# Mutating an antibody Fv against a DUF1799 protein

The starting design was an antibody Fv set against a largely helical surface of a DUF1799 domain-containing protein from Rhodanobacteraceae. Nothing here was measured: every structure and every outcome is a computed prediction.

Target: MPALRAYDTCETQWRVGAGGAVGLDYTACIATLTLYLPRWNKELPTADLTVPELLDDLRTIEQAMLTGMAEKAEKERQQRESEGHE

Starting design: VH: QVQLVQSGAEVKKPGASVKVSCKASGYTSTGDFSNWVRQAPGQGLEWMGWIFPASGMTNYAQKVQGRVTMTADTSTSTAYMDLRSLRSDDTAVYYCARAEPPFGYRPTTVMYVWGQGTTVTVSS VL: DIVMTQTPLSLSVTPGQPASISCKSSQSLLNDNGPTRLYWYLQKPGQPPQLLIYEVSNRASGVPDRFSGSGSGTDFTLKISRVEAEDVGIYYCMQRLFLLYTFGQGTKVEIK

Predicted starting complex, target first:
């Protein structure tokens, strides 16, 4: 799956703030995908892949992960409040 | 902390299908890959595939390609693995596993939280 | 598919002594743009697997510092500096390059 190669290759490009990951560095992701895409188009049997298509898939994965992390953080905050009484 | 609770044991005949469920409790998330791993009696771990619930994207191991369908219901935080055309060598414990990235670190897609396992027995 | 080969397949250790498990991949796990996607799991008797080591050498939360991982390319090692009774079980290496996962055969660790 090309989207999976894109994500795995770009996984190191998370920007990290004090509270954790805040998003992918898309300048770095574009550069990375542009570099490897010619090799992947030779190796993969099916498609003439483009950077914009891979970025759309990458953004979907990024957003889902950021949403999941935010939900987890909110639940942990609620649990601390219920245990600590306020 | 996330806990994964799987459906109960199944006994099936060859040629039947089985659908195993994996419900996340504690936290609801669509941002994790839901993995399925099986273990035949006395054997090692065998990865079967994953689903990314937010998009419905899947990736299956070659050995089960064409016989497996993984789905997710994000409203109930439940992942499903449906294995068709069962054979005796599908007898195994089936595990679900999800990533749970550490706070303050970049997200990782590692199998960190595991369900308790579901025993599926295929016998004639 | 990348095949992961573990040696030994079985290991019997006197308590307090070190143990070492080898994992070799059929092709390089070097990632052109990222950490090596190599992991170690422990499956204690009657339990699901649990993560010990991620990305070759990083201990998962709660894992004692007697566990260490090393290696690169195709050759990886898990070491237990002083084996304890709670360390018994089956150890698996696992790779997940491009989110396609394969496990080694497992190494059973027992106490003498």
């Amino acid at each position: 799956m090309p989207a999976l190669r894109a994500y795995d290759t770009c996984e190191t490009q998370w920007r990290v703030g004090a509270g954790g990951a805040v998003g992918l560095d898309y300048t770095a992701c574009i550069a990375t995908l542009t570099l490897y895409l010619p090799r992947w188009n030779k190796e993969l049997p099916t498609a003439d892949l483009t950077v914009p298509e891979l970025l759309d898939d990458l953004r979907t994965i990024e957003q889902a992960m950021l949403t999941g992390m935010a939900e987890k953080a909110e639940k942990e905050r609620q649990q601390r409040e219920s245990e600590g009484h306020e | 902390q996330v806990q994964l609770v799987q459906s109960g044991a199944e006994v099936k005949k060859p040629g039947a299908s089985v659908k195993v469920s994996c419900k996340a409790s504690g936290y609801t998330s669509t941002g994790d890959f839901s993995n399925w791993v099986r273990q035949a009696p006395g054997q090692g771990l065998e990865w079967m595939g994953w689903i990314f619930p937010a998009s419905g994207m899947t990736n299956y191991a070659q050995k089960v390609q064409g016989r497996v369908t993984m789905t997710a219901d994000t409203s109930t935080s439940t992942a499903y693995m449906d294995l068709r055309s069962l054979r005796s060598d599908d007898t195994a414990v089936y595990y679900c596993a999800r990533a749970e990235p550490p706070f303050g670190y970049r997200p990782t897609t590692v199998m960190y939280v595991w369900g308790q396992g579901t025993t599926v027995t295929v016998s004639s | 598919d990348i095949v992961m080969t573990q040696t030994p397949l079985s290991l019997s250790v006197t308590p307090g002594q070190p143990a070492s498990i080898s994992c070799k991949s059929s092709q390089s796990l070097l990632n052109d743009n990222g950490p090596t996607r190599l992991y170690w799991y422990l499956q204690k008797p009657g339990q699901p697997p649990q993560l010990l080591i991620y990305e070759v050498s990083n201990r998962a939360s709660g894992v004692p510092d007697r566990f260490s991982g090393s290696g690169s390319g195709t050759d990886f090692t898990l070491k237990i500096s002083r084996v304890e009774a709670e360390d018994v079980g089956i150890y698996y290496c696992m790779q997940r390059l491009f989110l396609l996962y394969t496990f080694g055969q497992g190494t059973k660790v027992e106490i003498k």

Numbering is sequential along each chain and follows no antibody scheme. Binder residues are marked VH or VL.

VH made mostly hydrophobic contacts. VH W50, F52 and M57 covered a patch formed by target L4, I61 and A64, while VH P107 in CDR-H3 rested on target W14, M65 and M69. VL was more polar, with VL R37 and R96 both forming salt bridges to target D8 and E11.

## VH Y27M and VH R106Y

VH Y27M with VH R106Y was predicted to be tolerated, and the starting design stayed in place. In CDR-H1, methionine kept the tyrosine's contact with target E76 but lost target K75. In CDR-H3, the new tyrosine met target W14, as arginine had, and added target E11. The effects may have cancelled, or both may have been small.

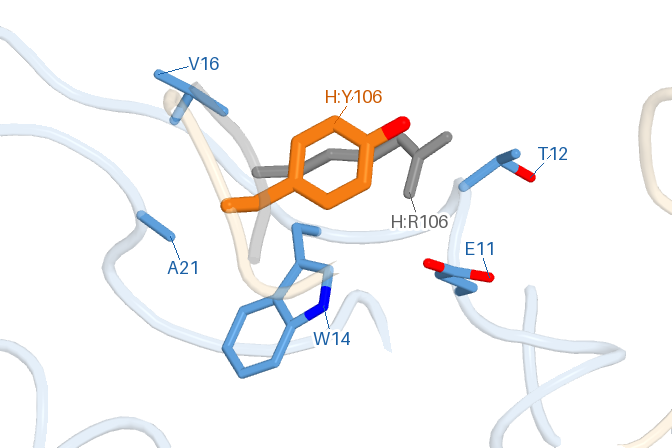
VH R106Y, with the old side chain in gray, the new one in orange, and target E11, W14 and A21 in blue. Here and below, any dashes link polar atoms that lie close in one sampled model; the text goes by what most predictions agree on, which may be fewer bonds.

## VH P101V

VH P101V scored level with the starting design and was not kept. This CDR-H3 proline had only grazed target K72. Valine lay against target M69, and its backbone hydrogen-bonded to target K72. Meanwhile, VL N33 lost its backbone hydrogen bond to target T12, possibly offsetting the gain.

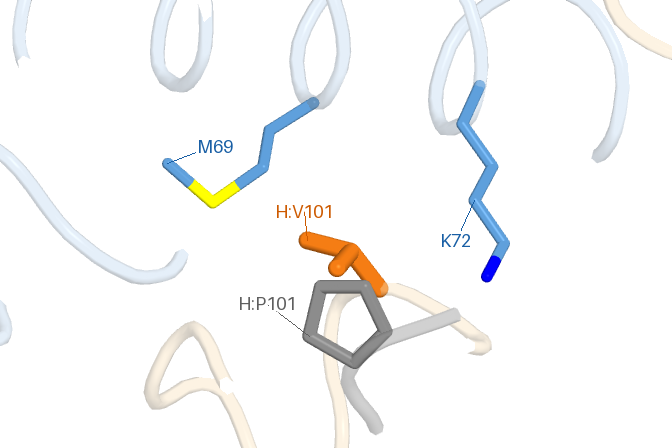
VH P101V beside target M69 and K72.

## VL N31I

VL N31I had a neutral predicted effect and was set aside. In CDR-L1, isoleucine turned a faint contact with target D8 into packing against target D8 and T9. Covering such polar residues with a hydrocarbon probably offered little reward.

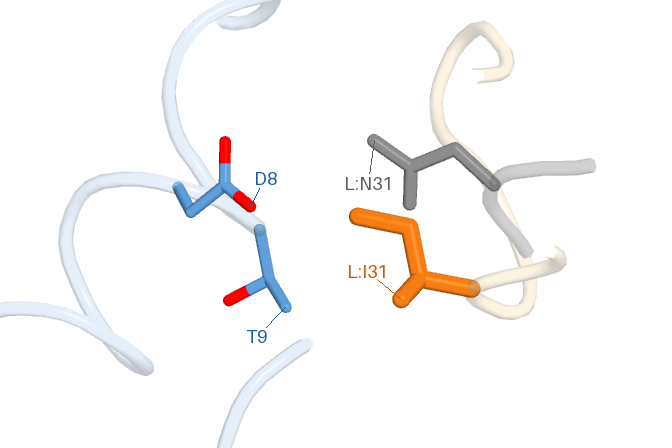
VL N31I with target D8 and T9.

## VH T28R

VH T28R was predicted to be tolerated, leaving the starting design as the best so far. The CDR-H1 threonine had brushed target K75, and arginine merely brushed target K72, so neither engaged the helix firmly. The neighbouring VH Y27 lost contact with target K75.

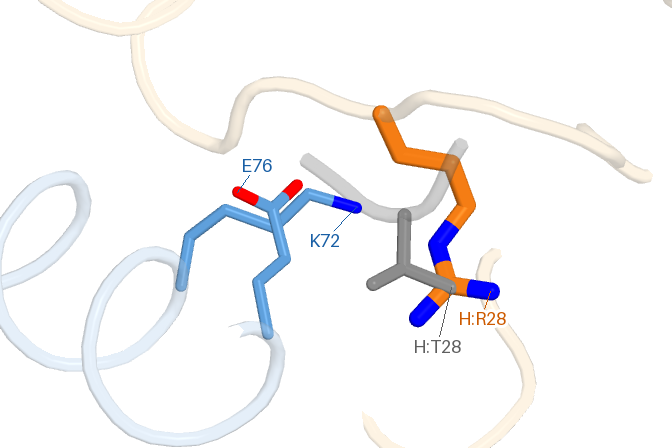
VH T28R near target K72 and E76, with the old binder overlaid on the new pose.

## VH Y27I and VH T109I

The mutant carrying VH Y27I and VH T109I was predicted to bind more tightly and became the best design so far. VH I27 retained contact with target K75 and E76 and reached Q79, further along the same helix. Long polar side chains have hydrocarbon stems against which isoleucine can settle.

In CDR-H3, VH T109 had skimmed target E11, whereas its replacement found no consistent partner, and VH R106 lost target W14. The contacts suggest VH I27 as the source of the gain, but neither mutation was tested alone.

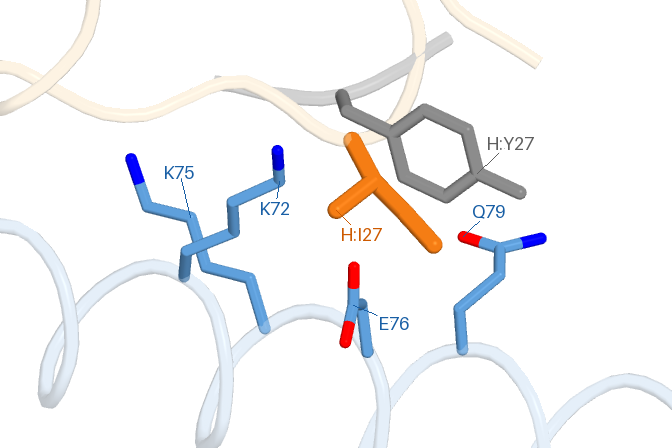
VH Y27I with target K72, K75, E76 and Q79, the old binder superimposed on the new pose.

## VH G31D and VH F103L

VH G31D with VH F103L scored below the best design so far and was discarded. The CDR-H1 aspartate met target G68 more fully than glycine had, but brought a negative charge near target E71. In CDR-H3, phenylalanine had nestled among target W14, A21, M65 and M69, while leucine lay instead against target K72, A73 and E76. Charge repulsion, leaving the hydrophobic patch, or both could explain the decline.

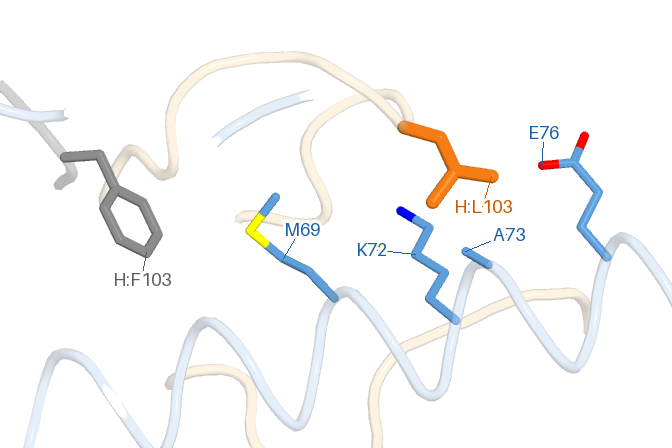
VH F103L with target M69, K72, A73 and E76, the old binder overlaid on the new pose.

## VH Y105R

VH Y105R was predicted to be damaging and was dropped. This CDR-H3 tyrosine had covered target W14, V16 and A21 and hydrogen-bonded to the backbone of target A21. The mutant could not be placed reliably, so its contacts are unknown. A flexible, charged side chain plausibly made a poor substitute for a ring on this nonpolar surface.

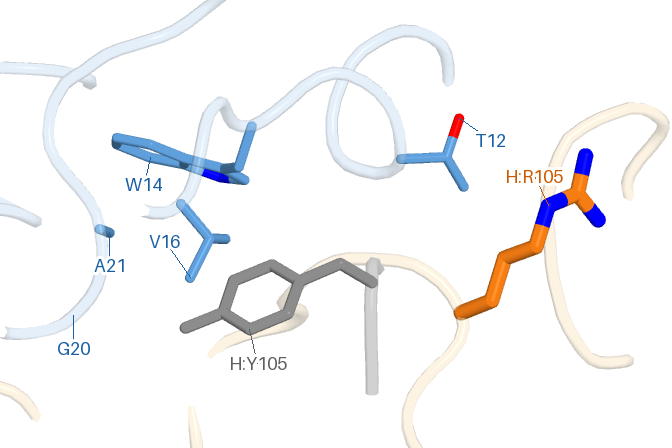
VH Y105R near target W14, V16 and A21.

## VL D32L

VL D32L scored on a par with the best design so far and was not adopted. The CDR-L1 aspartate had hydrogen-bonded to target Y36. Leucine did so through its backbone and leaned on target L35 and Y36, while VL F98 gained contact with target W40. The extra packing brought no evident benefit.

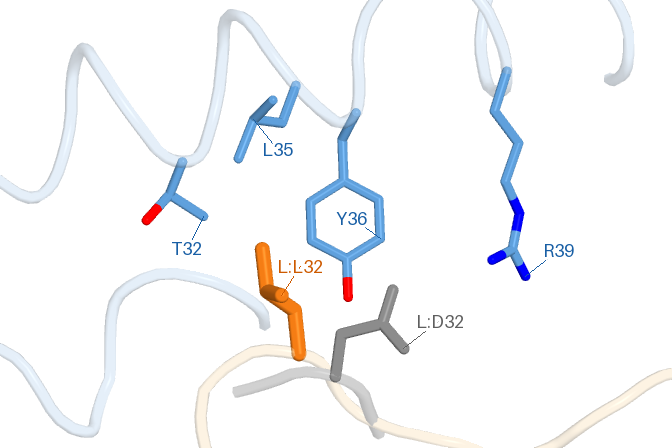
VL D32L beside target T32, L35, Y36 and R39.

## VH R106V

VH R106V was predicted to be tolerated but was not carried forward. Arginine had lacked a stable partner, whereas valine sat against target W14 and A21. The flanking VH Y105 and P107 also gained contacts, so the structure does not explain the unchanged outcome.

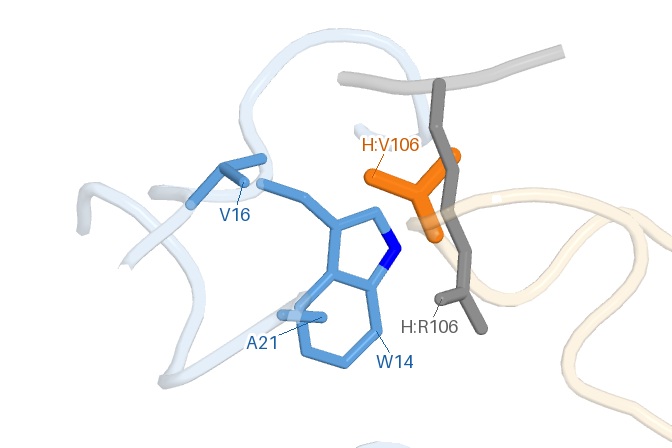
VH R106V with target W14, V16 and A21, the old binder superimposed on the new pose.

## VH S55L

VH S55L was predicted to be advantageous and joined VH Y27I and T109I in the best design so far. The small CDR-H2 serine had hardly reached target A64. Leucine spanned target T60, I61 and A64, on adjacent turns of a helix, and probably helped by burying more nonpolar surface. The gain came even though VH N59 lost target L4 and VL E55 approached the like-charged target E11.

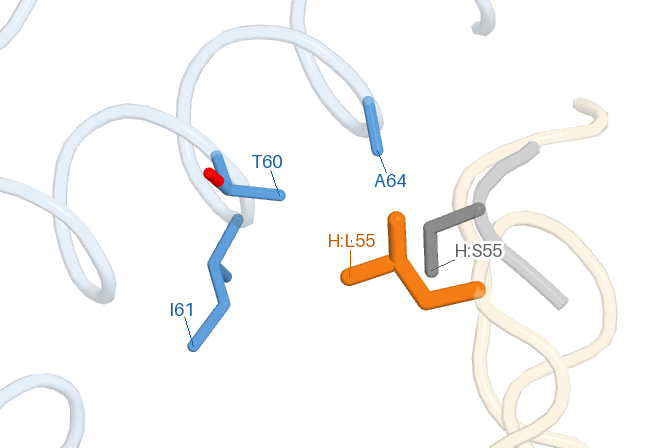
VH S55L beside target T60, I61 and A64.

## VH T30L and VH P107L

The predicted effect of VH T30L with VH P107L was negative, and neither was kept. VH position 30 stayed at the margin near target G68. At VH position 107, leucine preserved the proline's contacts with target W14 and M69 but lost target A21. Proline's rigidity may also have shaped CDR-H3, although the paired mutations leave the cause open.

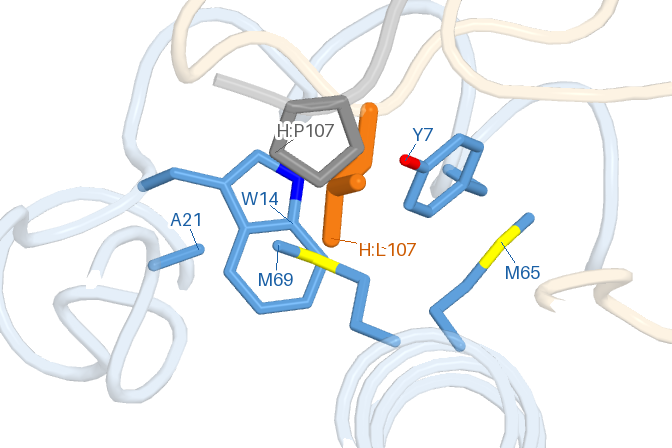
VH P107L among target W14, A21, M65 and M69.

## VH F33Y

The VH F33Y mutant was expected to be a weaker binder and was rejected. The CDR-H1 phenylalanine had lightly touched target L4 and M65, while tyrosine made no lasting contact. Its hydroxyl may have been unwelcome in these nonpolar surroundings. New backbone hydrogen bonds from VH T28 and T30 to target K75 and E71, respectively, did not compensate.

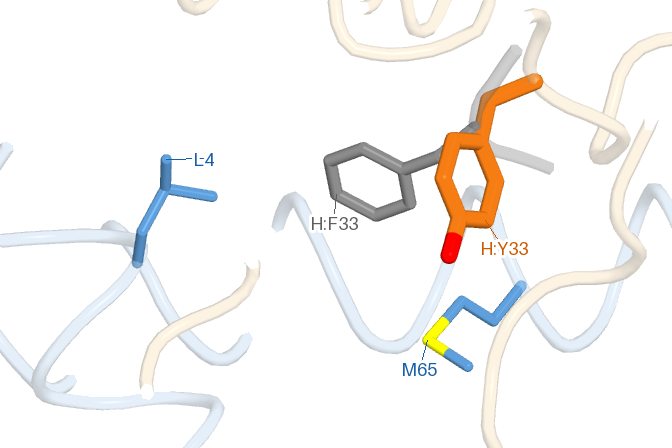
VH F33Y near target L4 and M65.

## VH N59R

VH N59R made no appreciable predicted difference and was left out. The CDR-H2 asparagine had rested against target M1, and arginine made only glancing contact with target M1 and L4. This position seemed to contribute little with either residue.

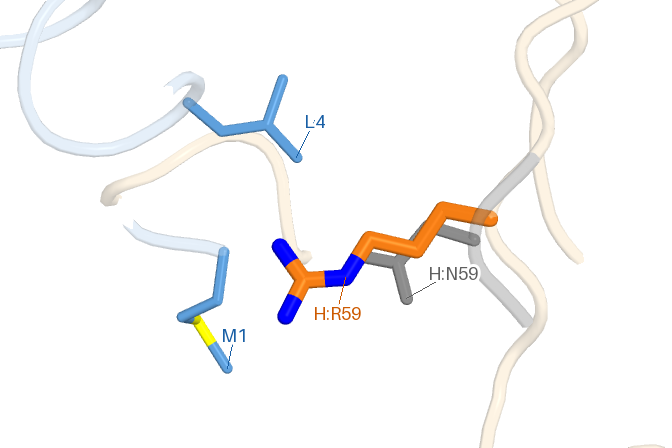
VH N59R with target M1 and L4.

## VL N31H and VL F98N

Together, VL N31H and VL F98N were predicted to be tolerated, and the best design so far stood. Histidine replaced a marginal contact with packing against target D8 and T9 and hydrogen bonds to target D8. In CDR-L3, asparagine kept the backbone hydrogen bond to target D8 but gave up the ring's packing against target R5 and D8. Gain and loss may have balanced.

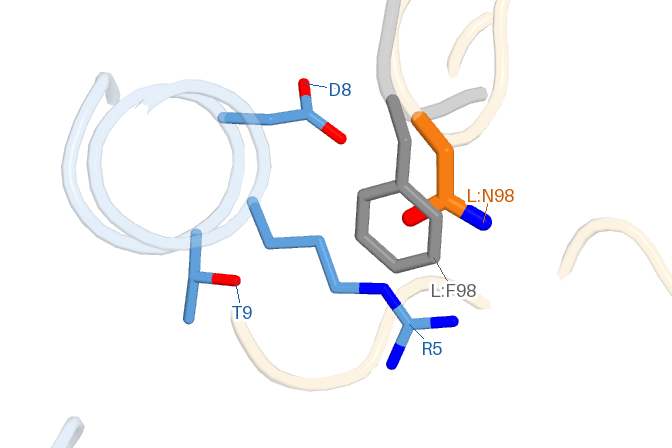
VL F98N beside target R5, D8 and T9.

## VL N31D and VL R37D

With VL N31D and VL R37D, the Fv was predicted to bind more weakly, so both were discarded. VL D31 found no regular partner. VL R37 in CDR-L1 had formed salt bridges with target D8 and E11 and a hydrogen bond to the target D8 backbone, whereas aspartate confronted those acids with their own charge. The pose shifted, and VH P107 lost target W14 and A21. Charge reversal is the likely cause, though it was not isolated.

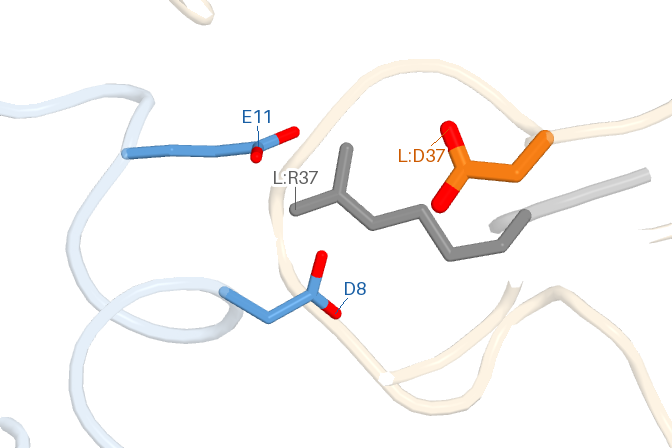
VL R37D with target D8 and E11.

## VL D32S and VL N33V

VL D32S with VL N33V scored about the same as the best design so far and was not retained. In that design, VL D32 had contacted target Y36, formed a salt bridge with target R39 and hydrogen-bonded to target W40; serine only grazed target Y36. Valine stayed against target T32 without the asparagine's hydrogen bond. These polar interactions were apparently dispensable, perhaps because water could replace them.

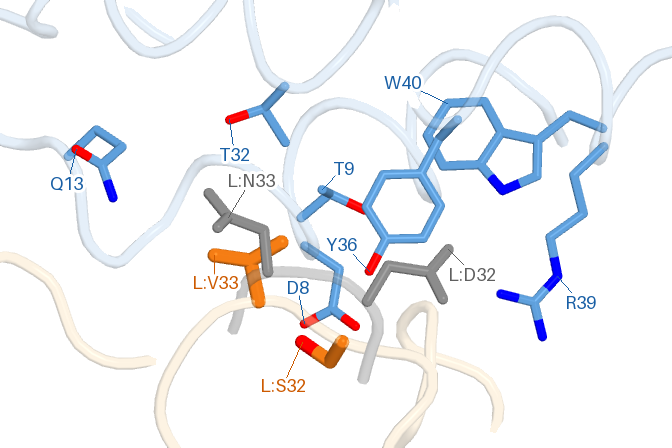
VL N33V and VL D32S near target T32, Y36, R39 and W40.

## VH I109E and VL F98Y

VH I109E with VL F98Y scored above the best design so far, and both were kept. VH I109 had by then settled against target Y7; glutamate lost that contact but retained a backbone hydrogen bond to target E11. Tyrosine preserved the phenylalanine's interactions with target R5 and D8 and added packing and a hydrogen bond with target W40.

Elsewhere, the losses included the salt bridge between VH E100 and target K72. The link to target W40 is a plausible source of the gain, but credit belongs to the pair.

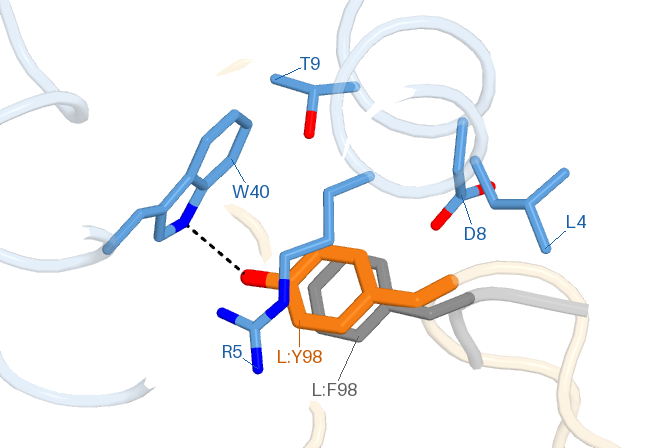
VL F98Y beside target R5, D8 and W40.

## The final design

The overall best design differed from the start by VH Y27I, VH S55L, VH T109E (by way of isoleucine) and VL F98Y. It scored far above the starting design, although its interface was predicted with only moderate confidence.

Final design: VH: QVQLVQSGAEVKKPGASVKVSCKASGITSTGDFSNWVRQAPGQGLEWMGWIFPALGMTNYAQKVQGRVTMTADTSTSTAYMDLRSLRSDDTAVYYCARAEPPFGYRPTEVMYVWGQGTTVTVSS VL: DIVMTQTPLSLSVTPGQPASISCKSSQSLLNDNGPTRLYWYLQKPGQPPQLLIYEVSNRASGVPDRFSGSGSGTDFTLKISRVEAEDVGIYYCMQRLYLLYTFGQGTKVEIK

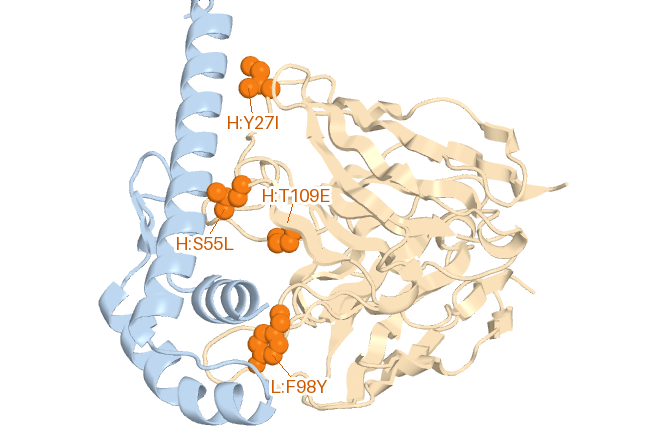
The whole final complex, with the target in pale blue, the binder in pale orange and the side chains that differ from the start as orange spheres.

## What this target wants from a binder

The predictions favored hydrophobic side chains over the target's nonpolar patches. VH W50, F52, L55 and M57 covered the surface around target L4, I61 and A64, and leucine at VH 55 was the only gain traced to a single mutation. Around target W14, A21 and M69, the favored designs kept the aromatic VH F103 and Y105 and the rigid VH P107.

Opposite target D8 and E11, the predictions favored positive charge, supplied by VL R37 and R96. They also favored isoleucine at VH 27, along the helix bearing target K75 and Q79, and tyrosine at VL 98, offering a ring and a hydroxyl near target W40. Each of those last two arrived with a mutation at VH 109, so their separate contributions are uncertain.

Extra contacts at VL 31, VL 32 and VH 106 earned no predicted advantage. The changes to avoid, by these predictions, were added polarity at VH 33, charge in place of the ring at VH 105 and, on the evidence of paired mutations, leucine at VH 103 or 107 and acidic side chains facing target D8, E11 or E71.